# A nanobody interface with elongation factor Ts

The target is elongation factor Ts from Citrifermentans bemidjiense, the nucleotide exchange factor for elongation factor Tu. The site spans helices, strands and loops, mixing nonpolar patches with charged side chains.

Target sequence: MSITAAQVNELRKATGAGLMDCKKALTETGGDHEKAIDYLRTKGLAAASKKAGRAATEGLVGSYIHAGGKIGVLVEVNCETDFVAKNENFQGFVKDIAMHIAAASPLYVRREEVPAELIEREKAIYREKAKESGKPAAIIEKILDGQINKFFADICLLEQTYVKDPDKTIQTFLNETIASIGENMSIRRFAKFVLGEGLAKKESDFAAEVAAAVGQ

Starting nanobody (VHH): EVQLVESGGGLVQPGGSLRLSCAASGRLDDFIYVAWYRQAPGKGRELVAGILLDAFLHYADSVKGRFTISRDNAKNTLYLQMNSLRPEDTAVYYCAAIEPYERAPFLYRPSSMSYWGQGTLVTVSS

Predicted structure:
Amino acid sequence: MSITAAQVNELRKATGAGLMDCKKALTETGGDHEKAIDYLRTKGLAAASKKAGRAATEGLVGSYIHAGGKIGVLVEVNCETDFVAKNENFQGFVKDIAMHIAAASPLYVRREEVPAELIEREKAIYREKAKESGKPAAIIEKILDGQINKFFADICLLEQTYVKDPDKTIQTFLNETIASIGENMSIRRFAKFVLGEGLAKKESDFAAEVAAAVGQ
Amino acid sequence: EVQLVESGGGLVQPGGSLRLSCAASGRLDDFIYVAWYRQAPGKGRELVAGILLDAFLHYADSVKGRFTISRDNAKNTLYLQMNSLRPEDTAVYYCAAIEPYERAPFLYRPSSMSYWGQGTLVTVSS
């Protein structure tokens, strides 16, 4: 099997994997670029699973501020060592996650963090909508399971489609980064602020102030 | 309430060019996402191109290399430069945006858009 340096470099640019891993992936897949990408993704999932139990207490608090300062995000991403925390690939991942959060507005990192009462409220809303369809109750309950999975994909960061690459979830992106860096990593927590969110919109007090000043 | 008003549509021969404009009543750089969608007869709306946050550009595969999205924040105007037009580009083109106060984890879905324009018709016919 004759694998060229150009093929290896192209795969490395596409995946971020190490040169030796890219060479192995191309060798195992007969030089097929797309199959080599799939090989590396499969290997990345296995490697991430093996690392998942390691303590990861180092890391970075990353941030992203949207132009003009109207949206702000903080996110904590952990890794095993301070050396990885200073690594450019790790820091780039953290920034990419912060930008994703700014755009996709997750509410939780993972589905295990979602309160049961919120899940039941969502089920109740969809059950009421489904009653209008006239379907039997048993069919409605099966459809609810599918809708609850869509609800988790909407609000849980790890289950969201990555805004820069719609072919992968954030969990897949995390797993690929773990495989590339060689340490366990986790996205621990985040906060997103949007200027004015949660404030009641009111008629301008300026107009009332002007009227009072003129009339006084 | 932001209003979006498209213009620049018309009849053009295959291989021709058009430039669409979308005037916004609010600040374009306040939105999470600003985009062009299109709807061909009998089909749903599909994403053509978008600008995510500050400058991440996204294009549908069918228009890559032919269309260019841009915006002028001083004029609050979003543009779509369409080159090498094909008959399959015939559609009503819509300007759309996502309000920063909304949750929109599926940015590229039409149902995630906060605002829509009225549309401008582009016909590519010989």
């Amino acid at each position: 099997m004759s694998i060229t340096a150009a093929q290896v470099n192209e795969l490395r640019k596409a995946t971020g994997a190490g040169l030796m891993d890219c060479k192995k992936a191309l060798t195992e897949t007969g030089g097929d670029h797309e199959k080599a990408i799939d090989y590396l993704r499969t290997k990345g999932l296995a490697a991430a699973s093996k690392k998942a139990g390691r303590a990861a207490t180092e890391g970075l608090v990353g941030s992203y501020i949207h132009a003009g300062g109207k949206i702000g995000v903080l996110v904590e991403v952990n890794c095993e060592t301070d050396f990885v925390a200073k690594n450019e690939n790790f820091q780039g991942f953290v920034k990419d996650i912060a930008m994703h959060i700014a755009a996709a507005s997750p509410l939780y990192v993972r589905r295990e963090e979602v309160p049961a009462e919120l899940i039941e409220r969502e089920k109740a809303i969809y059950r009421e909508k489904a009653k209008e369809s006239g379907k039997p109750a048993a069919i409605i309950e099966k459809i609810l399971d599918g809708q609850i999975n869509k609800f988790f994909a909407d609000i849980c960061l790890l289950e969201q489609t990555y805004v820069k690459d719609p072919d992968k979830t954030i969990q897949t992106f995390l797993n690929e980064t773990i495989a590339s860096i060689g340490e366990n990593m986790s996205i621990r927590r985040f906060a997103k602020f949007v200027l004015g969110e949660g404030l009641a919109k009111k008629e301008s007090d300026f107009a009332a102030e002007v009227a009072a000043a003129v009339g006084q | 309430e932001v209003q979006l008003v498209e213009s620049g549509g018309g009849l053009v021969q295959p291989g021709g060019s058009l430039r669409l404009s979308c005037a916004a009543s609010g600040r374009l750089d306040d939105f999470i996402y600003v985009a062009w969608y299109r709807q061909a007869p009998g089909k749903g709306r599909e994403l053509v191109a978008g600008i995510l946050l500050d400058a991440f550009l996204h294009y549908a595969d069918s228009v890559k290399g032919r269309f260019t999205i841009s915006r002028d924040n001083a004029k609050n105007t979003l543009y779509l430069q369409m080159n090498s037009l094909r008959p399959e580009d015939t559609a009503v083109y819509y300007c759309a945006a996502i309000e920063p106060y909304e949750r929109a984890p599926f940015l590229y879905r039409p149902s995630s858009m906060s605002y829509w324009g009225q549309g401008t018709l582009v016909t590519v016919s010989s």

All structures and effects on binding described here are computer predictions, not measurements. Each step makes one or more replacements in the reference, the best design so far, and is compared with it. Numbering is sequential along each chain, with no antibody scheme.

## CDR1, CDR2 and the target's lysines

What does A55G do in CDR2? It brings a large predicted gain and enters the reference. Neither alanine nor glycine keeps a steady contact with the target, but the binder's Leu52 now reaches target Lys164, while its Asp54 meets target Met99 and forms a salt bridge with that same lysine. Binder Ile32 loses target Ile71. Glycine allows backbone angles that alanine resists, which may let the loop position its other residues better.

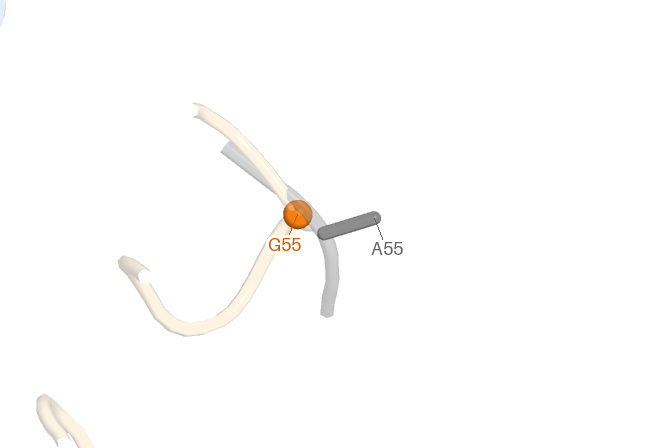
A55G, with no target residue near enough to draw; close-ups show the old side chain in gray, the new in orange and target residues in blue. In every panel, a dashed line is a polar contact in that particular model; the discussion ignores those that don't recur across predictions.

How does D30W fare in CDR1? It ranks about the same, so the reference stands. Asp30 forms a salt bridge with target Lys70, whereas tryptophan lies against that lysine and target Ala67. The added surface may offset the lost charge pair.

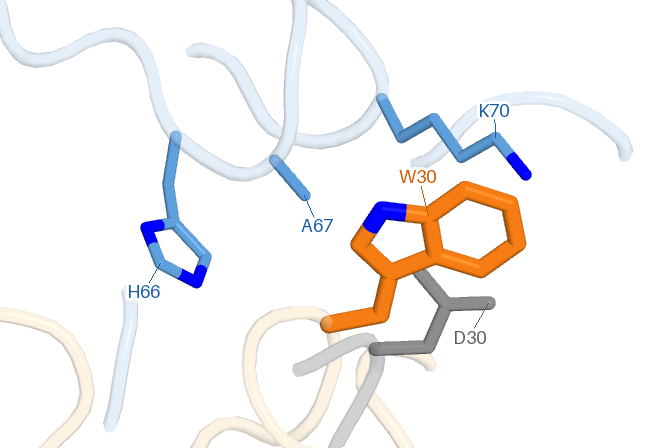
D30W beside target His66, Ala67 and Lys70.

What happens when D54R reverses a charge in CDR2? The predicted loss is large, and Asp54 stays. The aspartate touches target Met99 and pairs with Lys164, while the arginine variant cannot be placed reliably on the target. Repulsion from the lysine is a plausible cause.

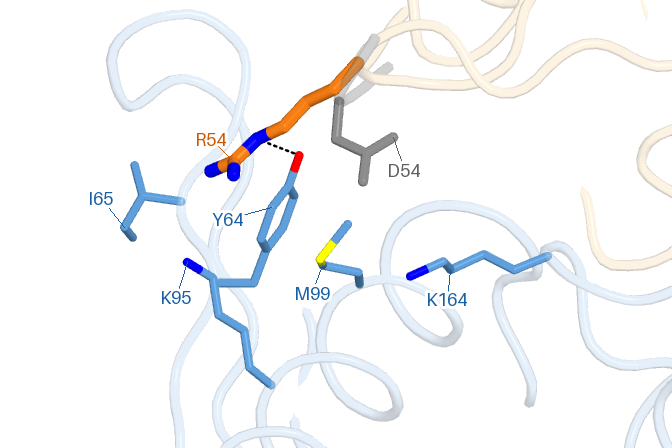
D54R with target Tyr64, Lys95, Met99 and Lys164.

## Around target Ile71, Val163 and Lys164

What comes of combining P100L and L107D in CDR3? The predicted effect is neutral, and neither is kept. Leu100 retains proline's contact with target Ile71 and adds Lys70, but Asp107 gives up leucine's contact with target Val163. Binder Arg103 also loses a hydrogen bond to the target's Ser105 backbone, and binder Tyr108 leaves target Pro166. Gains and losses may cancel, though this step cannot separate them.

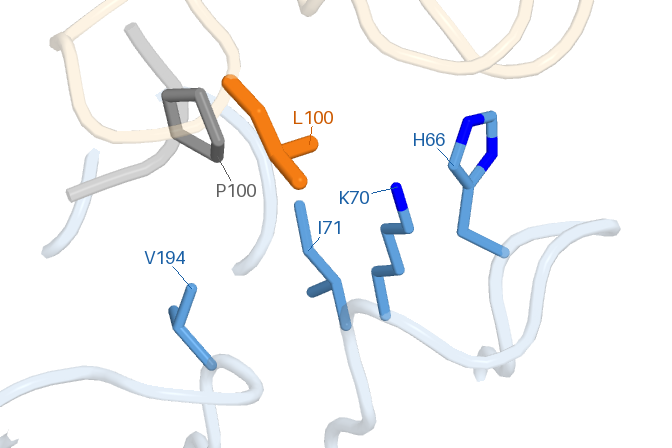
P100L near target His66, Lys70, Ile71 and Val194.

How does F56D in CDR2 compare? It underperforms in silico and is dropped. Phe56 rests against target Lys164; aspartate keeps that contact and adds a salt bridge, but binder His58 loses its hydrogen bond to the target's Val163 backbone. The ring may suit the lysine's hydrocarbon stem better than another acid near Asp54 does.

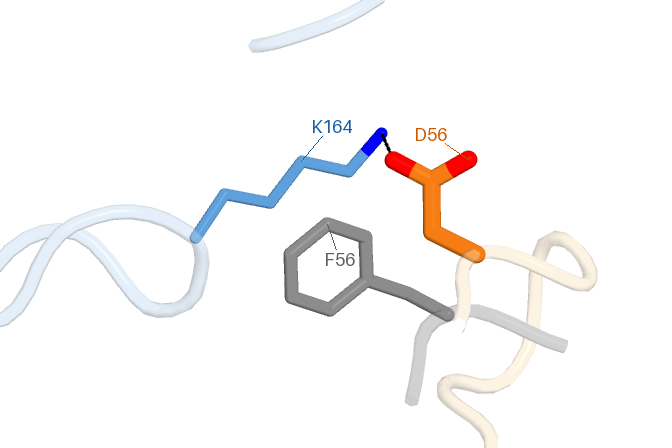
F56D next to target Lys164.

What do F106K and L107V do together in CDR3? The design ranks better, and both are carried forward. Phe106 lies against target Ala153 and Asp154, whereas lysine only grazes Asp154. Valine preserves leucine's contact with target Val163, and binder Arg103 loses a salt bridge to target Asp154. These contacts do not explain the gain, and neither replacement can be credited alone.

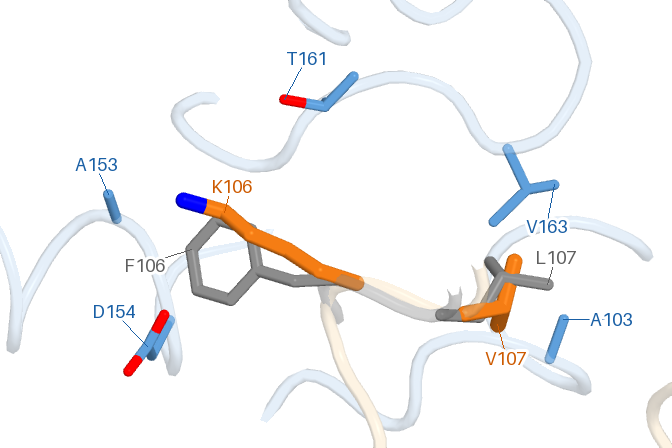
F106K and L107V with target Ala103, Ala153, Asp154 and Val163.

What if D54M removes a charge from CDR2? The modelled interaction gets much weaker, so the reference keeps Asp54. Methionine still meets target Tyr64 and Met99 and also reaches Lys95, but the salt bridge to Lys164 is gone. Together with D54R, this suggests that negative charge matters more here than added nonpolar surface.

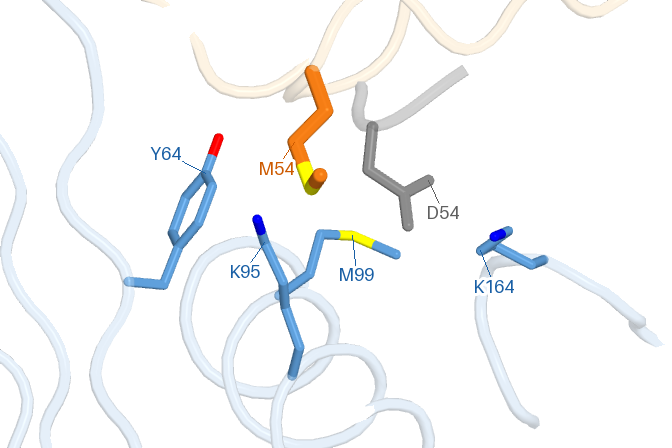
D54M among target Tyr64, Lys95, Met99 and Lys164.

## The helical surfaces at target Asp154 and Ala103

Where does P105A in CDR3 rank? It ranks worse, and proline remains. Alanine keeps the contact with target Asp154 and adds Gln160. Binder Pro100 gains target Val194 and a backbone hydrogen bond with target Lys192, while binder Tyr101 reaches target Glu197. These additions do not account for the loss; proline's rigid ring may help hold the loop in shape.

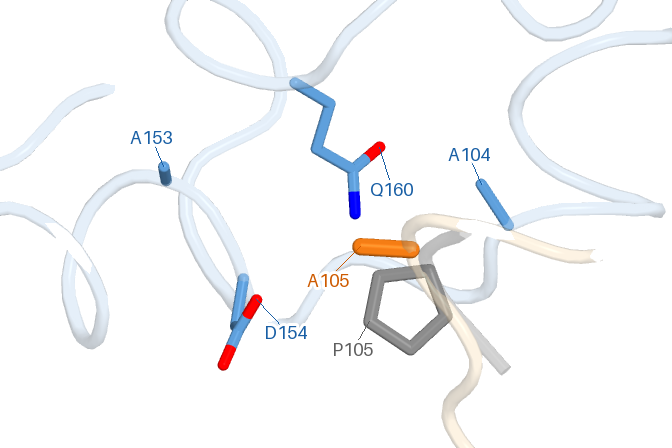
P105A beside target Ala104, Ala153, Asp154 and Gln160.

What follows when L53F puts a ring in CDR2? The predicted effect is strongly negative, and the replacement is discarded. Leu53 sits among target Tyr64, His66, Ala102 and Ala103. Phenylalanine touches these and Met99, but binder Asp29 loses its backbone hydrogen bond with target His66. The larger, flatter side chain may fit poorly enough to disturb neighboring CDR1.

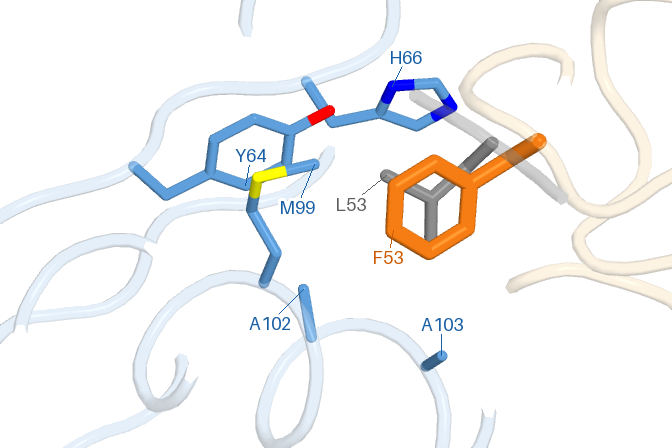
L53F among target Tyr64, His66, Met99, Ala102 and Ala103.

How do L53R in CDR2 and R103N in CDR3 fare as a pair? They rank far worse, leaving the reference unchanged. In the reference, Leu53 occupies its largely nonpolar niche, while Arg103 touches target Ser105, Leu107 and Ile155 and hydrogen-bonds to the Asp154 backbone. The variant has no trustworthy modelled arrangement. Burying a charge at 53, shortening residue 103, or both could be responsible.

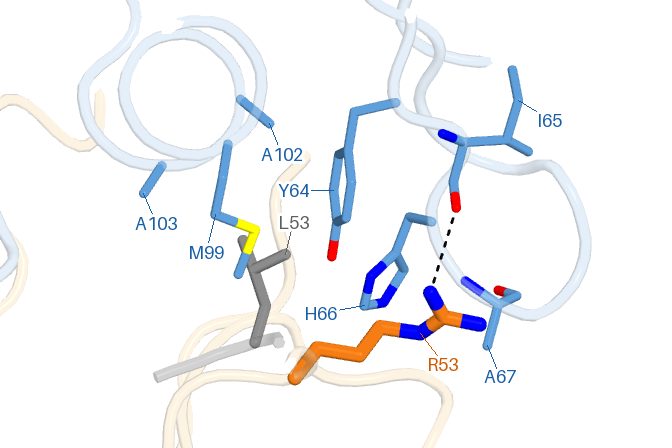
L53R with target Tyr64, His66, Met99, Ala102 and Ala103.

Does I32L, an exchange of isomers in CDR1, matter? It gives a predicted loss, so Ile32 stays. Isoleucine rests on target Ala103, whereas leucine merely brushes His66, Ile71, Ala102 and Ala103. With size unchanged, the position of the branch probably decides the fit.

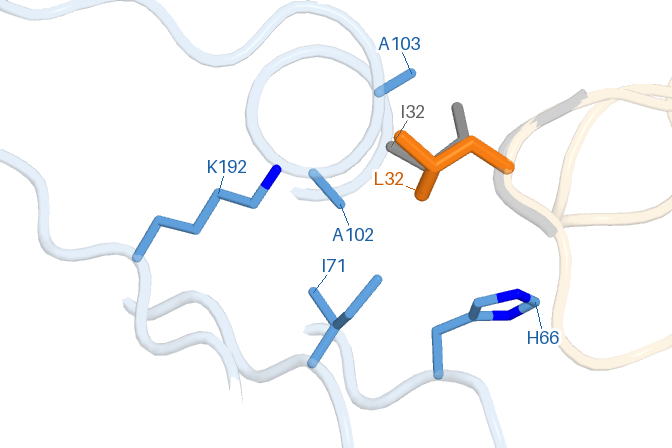
I32L near target His66, Ile71, Ala102 and Ala103.

What does A104G change in CDR3? The ranking holds about level, and alanine is retained. Binder Ala104 only skims target Ala103 and Ala104, and glycine is similarly loose against target Ser105. Binder Arg103 trades target Ser105, Leu107 and its bond to the Asp154 backbone for Glu197, while binder Pro100 and Pro105 gain target Val194 and Ile155, respectively. The loop seems to find a comparable arrangement.

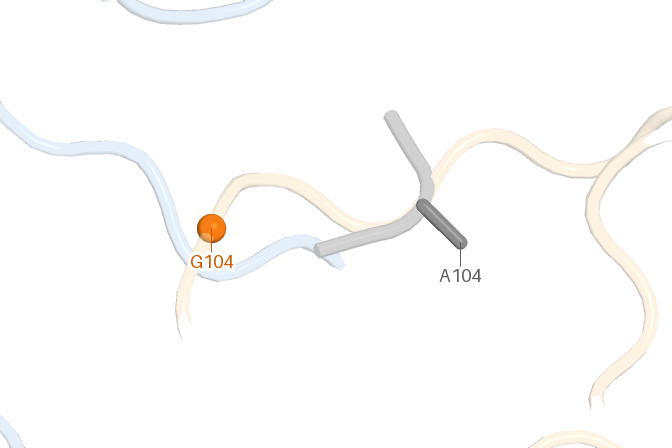
A104G, with the old binder laid onto the new pose and no target residue near enough to draw.

## The strands at target Ile71 and Val194

What is the effect of H58L in CDR2 with Y101V in CDR3? The pair underperforms by a wide margin in silico and is set aside. His58 hydrogen-bonds to the target's Val163 backbone, whereas leucine makes no lasting contact. Valine at 101 still touches target Val194, as tyrosine does, but is much smaller. Either replacement, or both, may carry the cost.

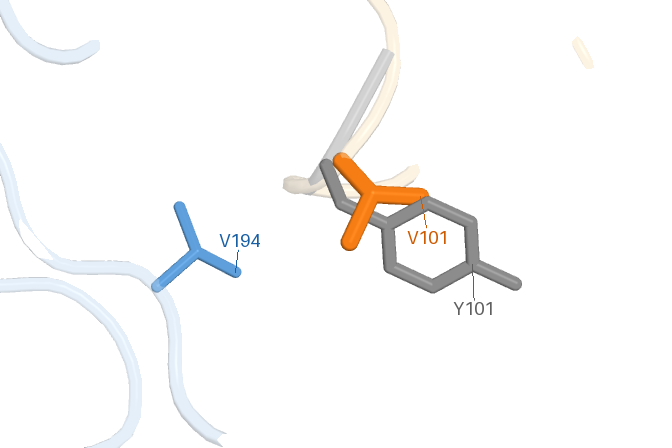
Y101V beside target Val194.

How does CDR3 respond to P100E? A large predicted loss follows, and Pro100 stays. Proline sits against target Ile71, while glutamate makes only glancing contact with Ile71, Lys192 and Val194. Since leucine is tolerated here in the earlier paired step, a charge beside nonpolar residues is a likelier problem than the missing proline ring.

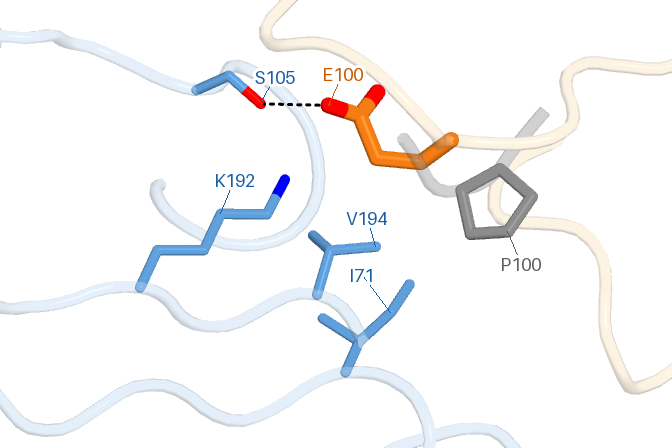
P100E with target Ile71, Ser105, Lys192 and Val194.

## CDR1 at the edge of the interface

What does D29L do? The modelled interaction is about as strong as before, and the reference is unchanged. Both residues make a backbone hydrogen bond with target His66, which may explain why the side chain matters little. Binder Leu53 gains its own backbone bond with that histidine, without evident benefit.

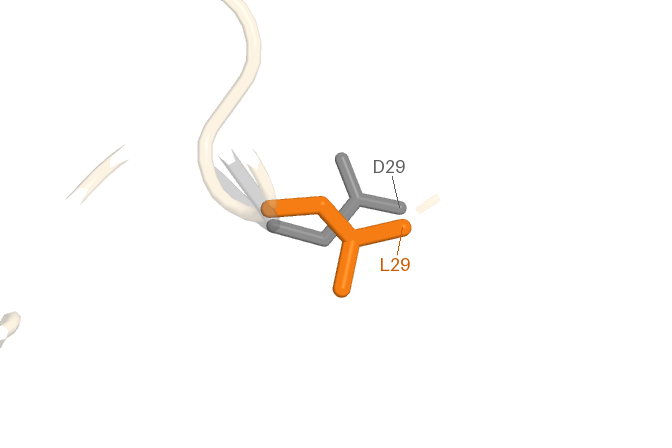
D29L, with no target residue within drawing distance.

How does Y33L compare? It outperforms the reference in silico and is adopted. Neither tyrosine nor leucine touches the target consistently. Elsewhere, binder His58 exchanges its bond to the target's Val163 backbone for contact with Pro166, and binder Val107 gains target Ala103. The effect is probably indirect, perhaps through how the loops settle together.

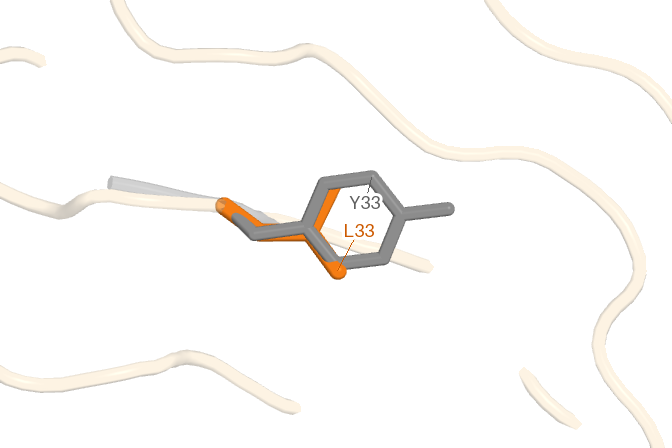
Y33L, with no target residue close enough to appear.

## The whole interface

The best design of the series carries Y33L, A55G, F106K and L107V. It ranks far better than the start, and its interface is predicted with confidence.

Its sequence: EVQLVESGGGLVQPGGSLRLSCAASGRLDDFILVAWYRQAPGKGRELVAGILLDGFLHYADSVKGRFTISRDNAKNTLYLQMNSLRPEDTAVYYCAAIEPYERAPKVYRPSSMSYWGQGTLVTVSS

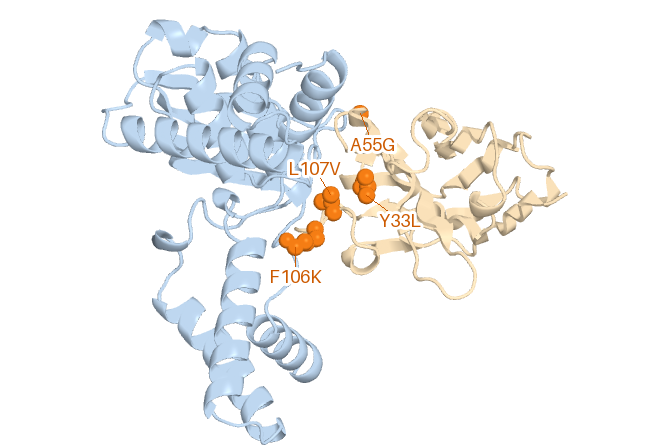
The whole final complex, with the target pale blue, the binder pale orange and side chains that differ from the start as orange spheres.

The predictions favor a CDR2 with an acid at 54 to pair with target Lys164, and leucine at 53 nestled among target Tyr64, His66, Met99, Ala102 and Ala103. Glycine is preferred to alanine at 55, and phenylalanine to aspartate at 56. In CDR1, they favor Ile32 against target Ala103 and leucine over tyrosine at 33, while positions 29 and 30 tolerate the nonpolar replacements tried.

In CDR3, the models favor a nonpolar residue at 100 against target Ile71, proline at 105, and Lys106 with Val107 as a pair, the valine facing target Ala103 and Val163. Binder His58, Tyr101 and Arg103 are sensible to retain, although each is replaced only alongside another residue.

The predictions argue against removing or reversing the charge at 54, placing a bulky ring or probably a charge at 53, and putting an acid at 100. Extra contacts alone are a poor guide to predicted binding on this target, where side-chain fit and loop shape appear to count for more.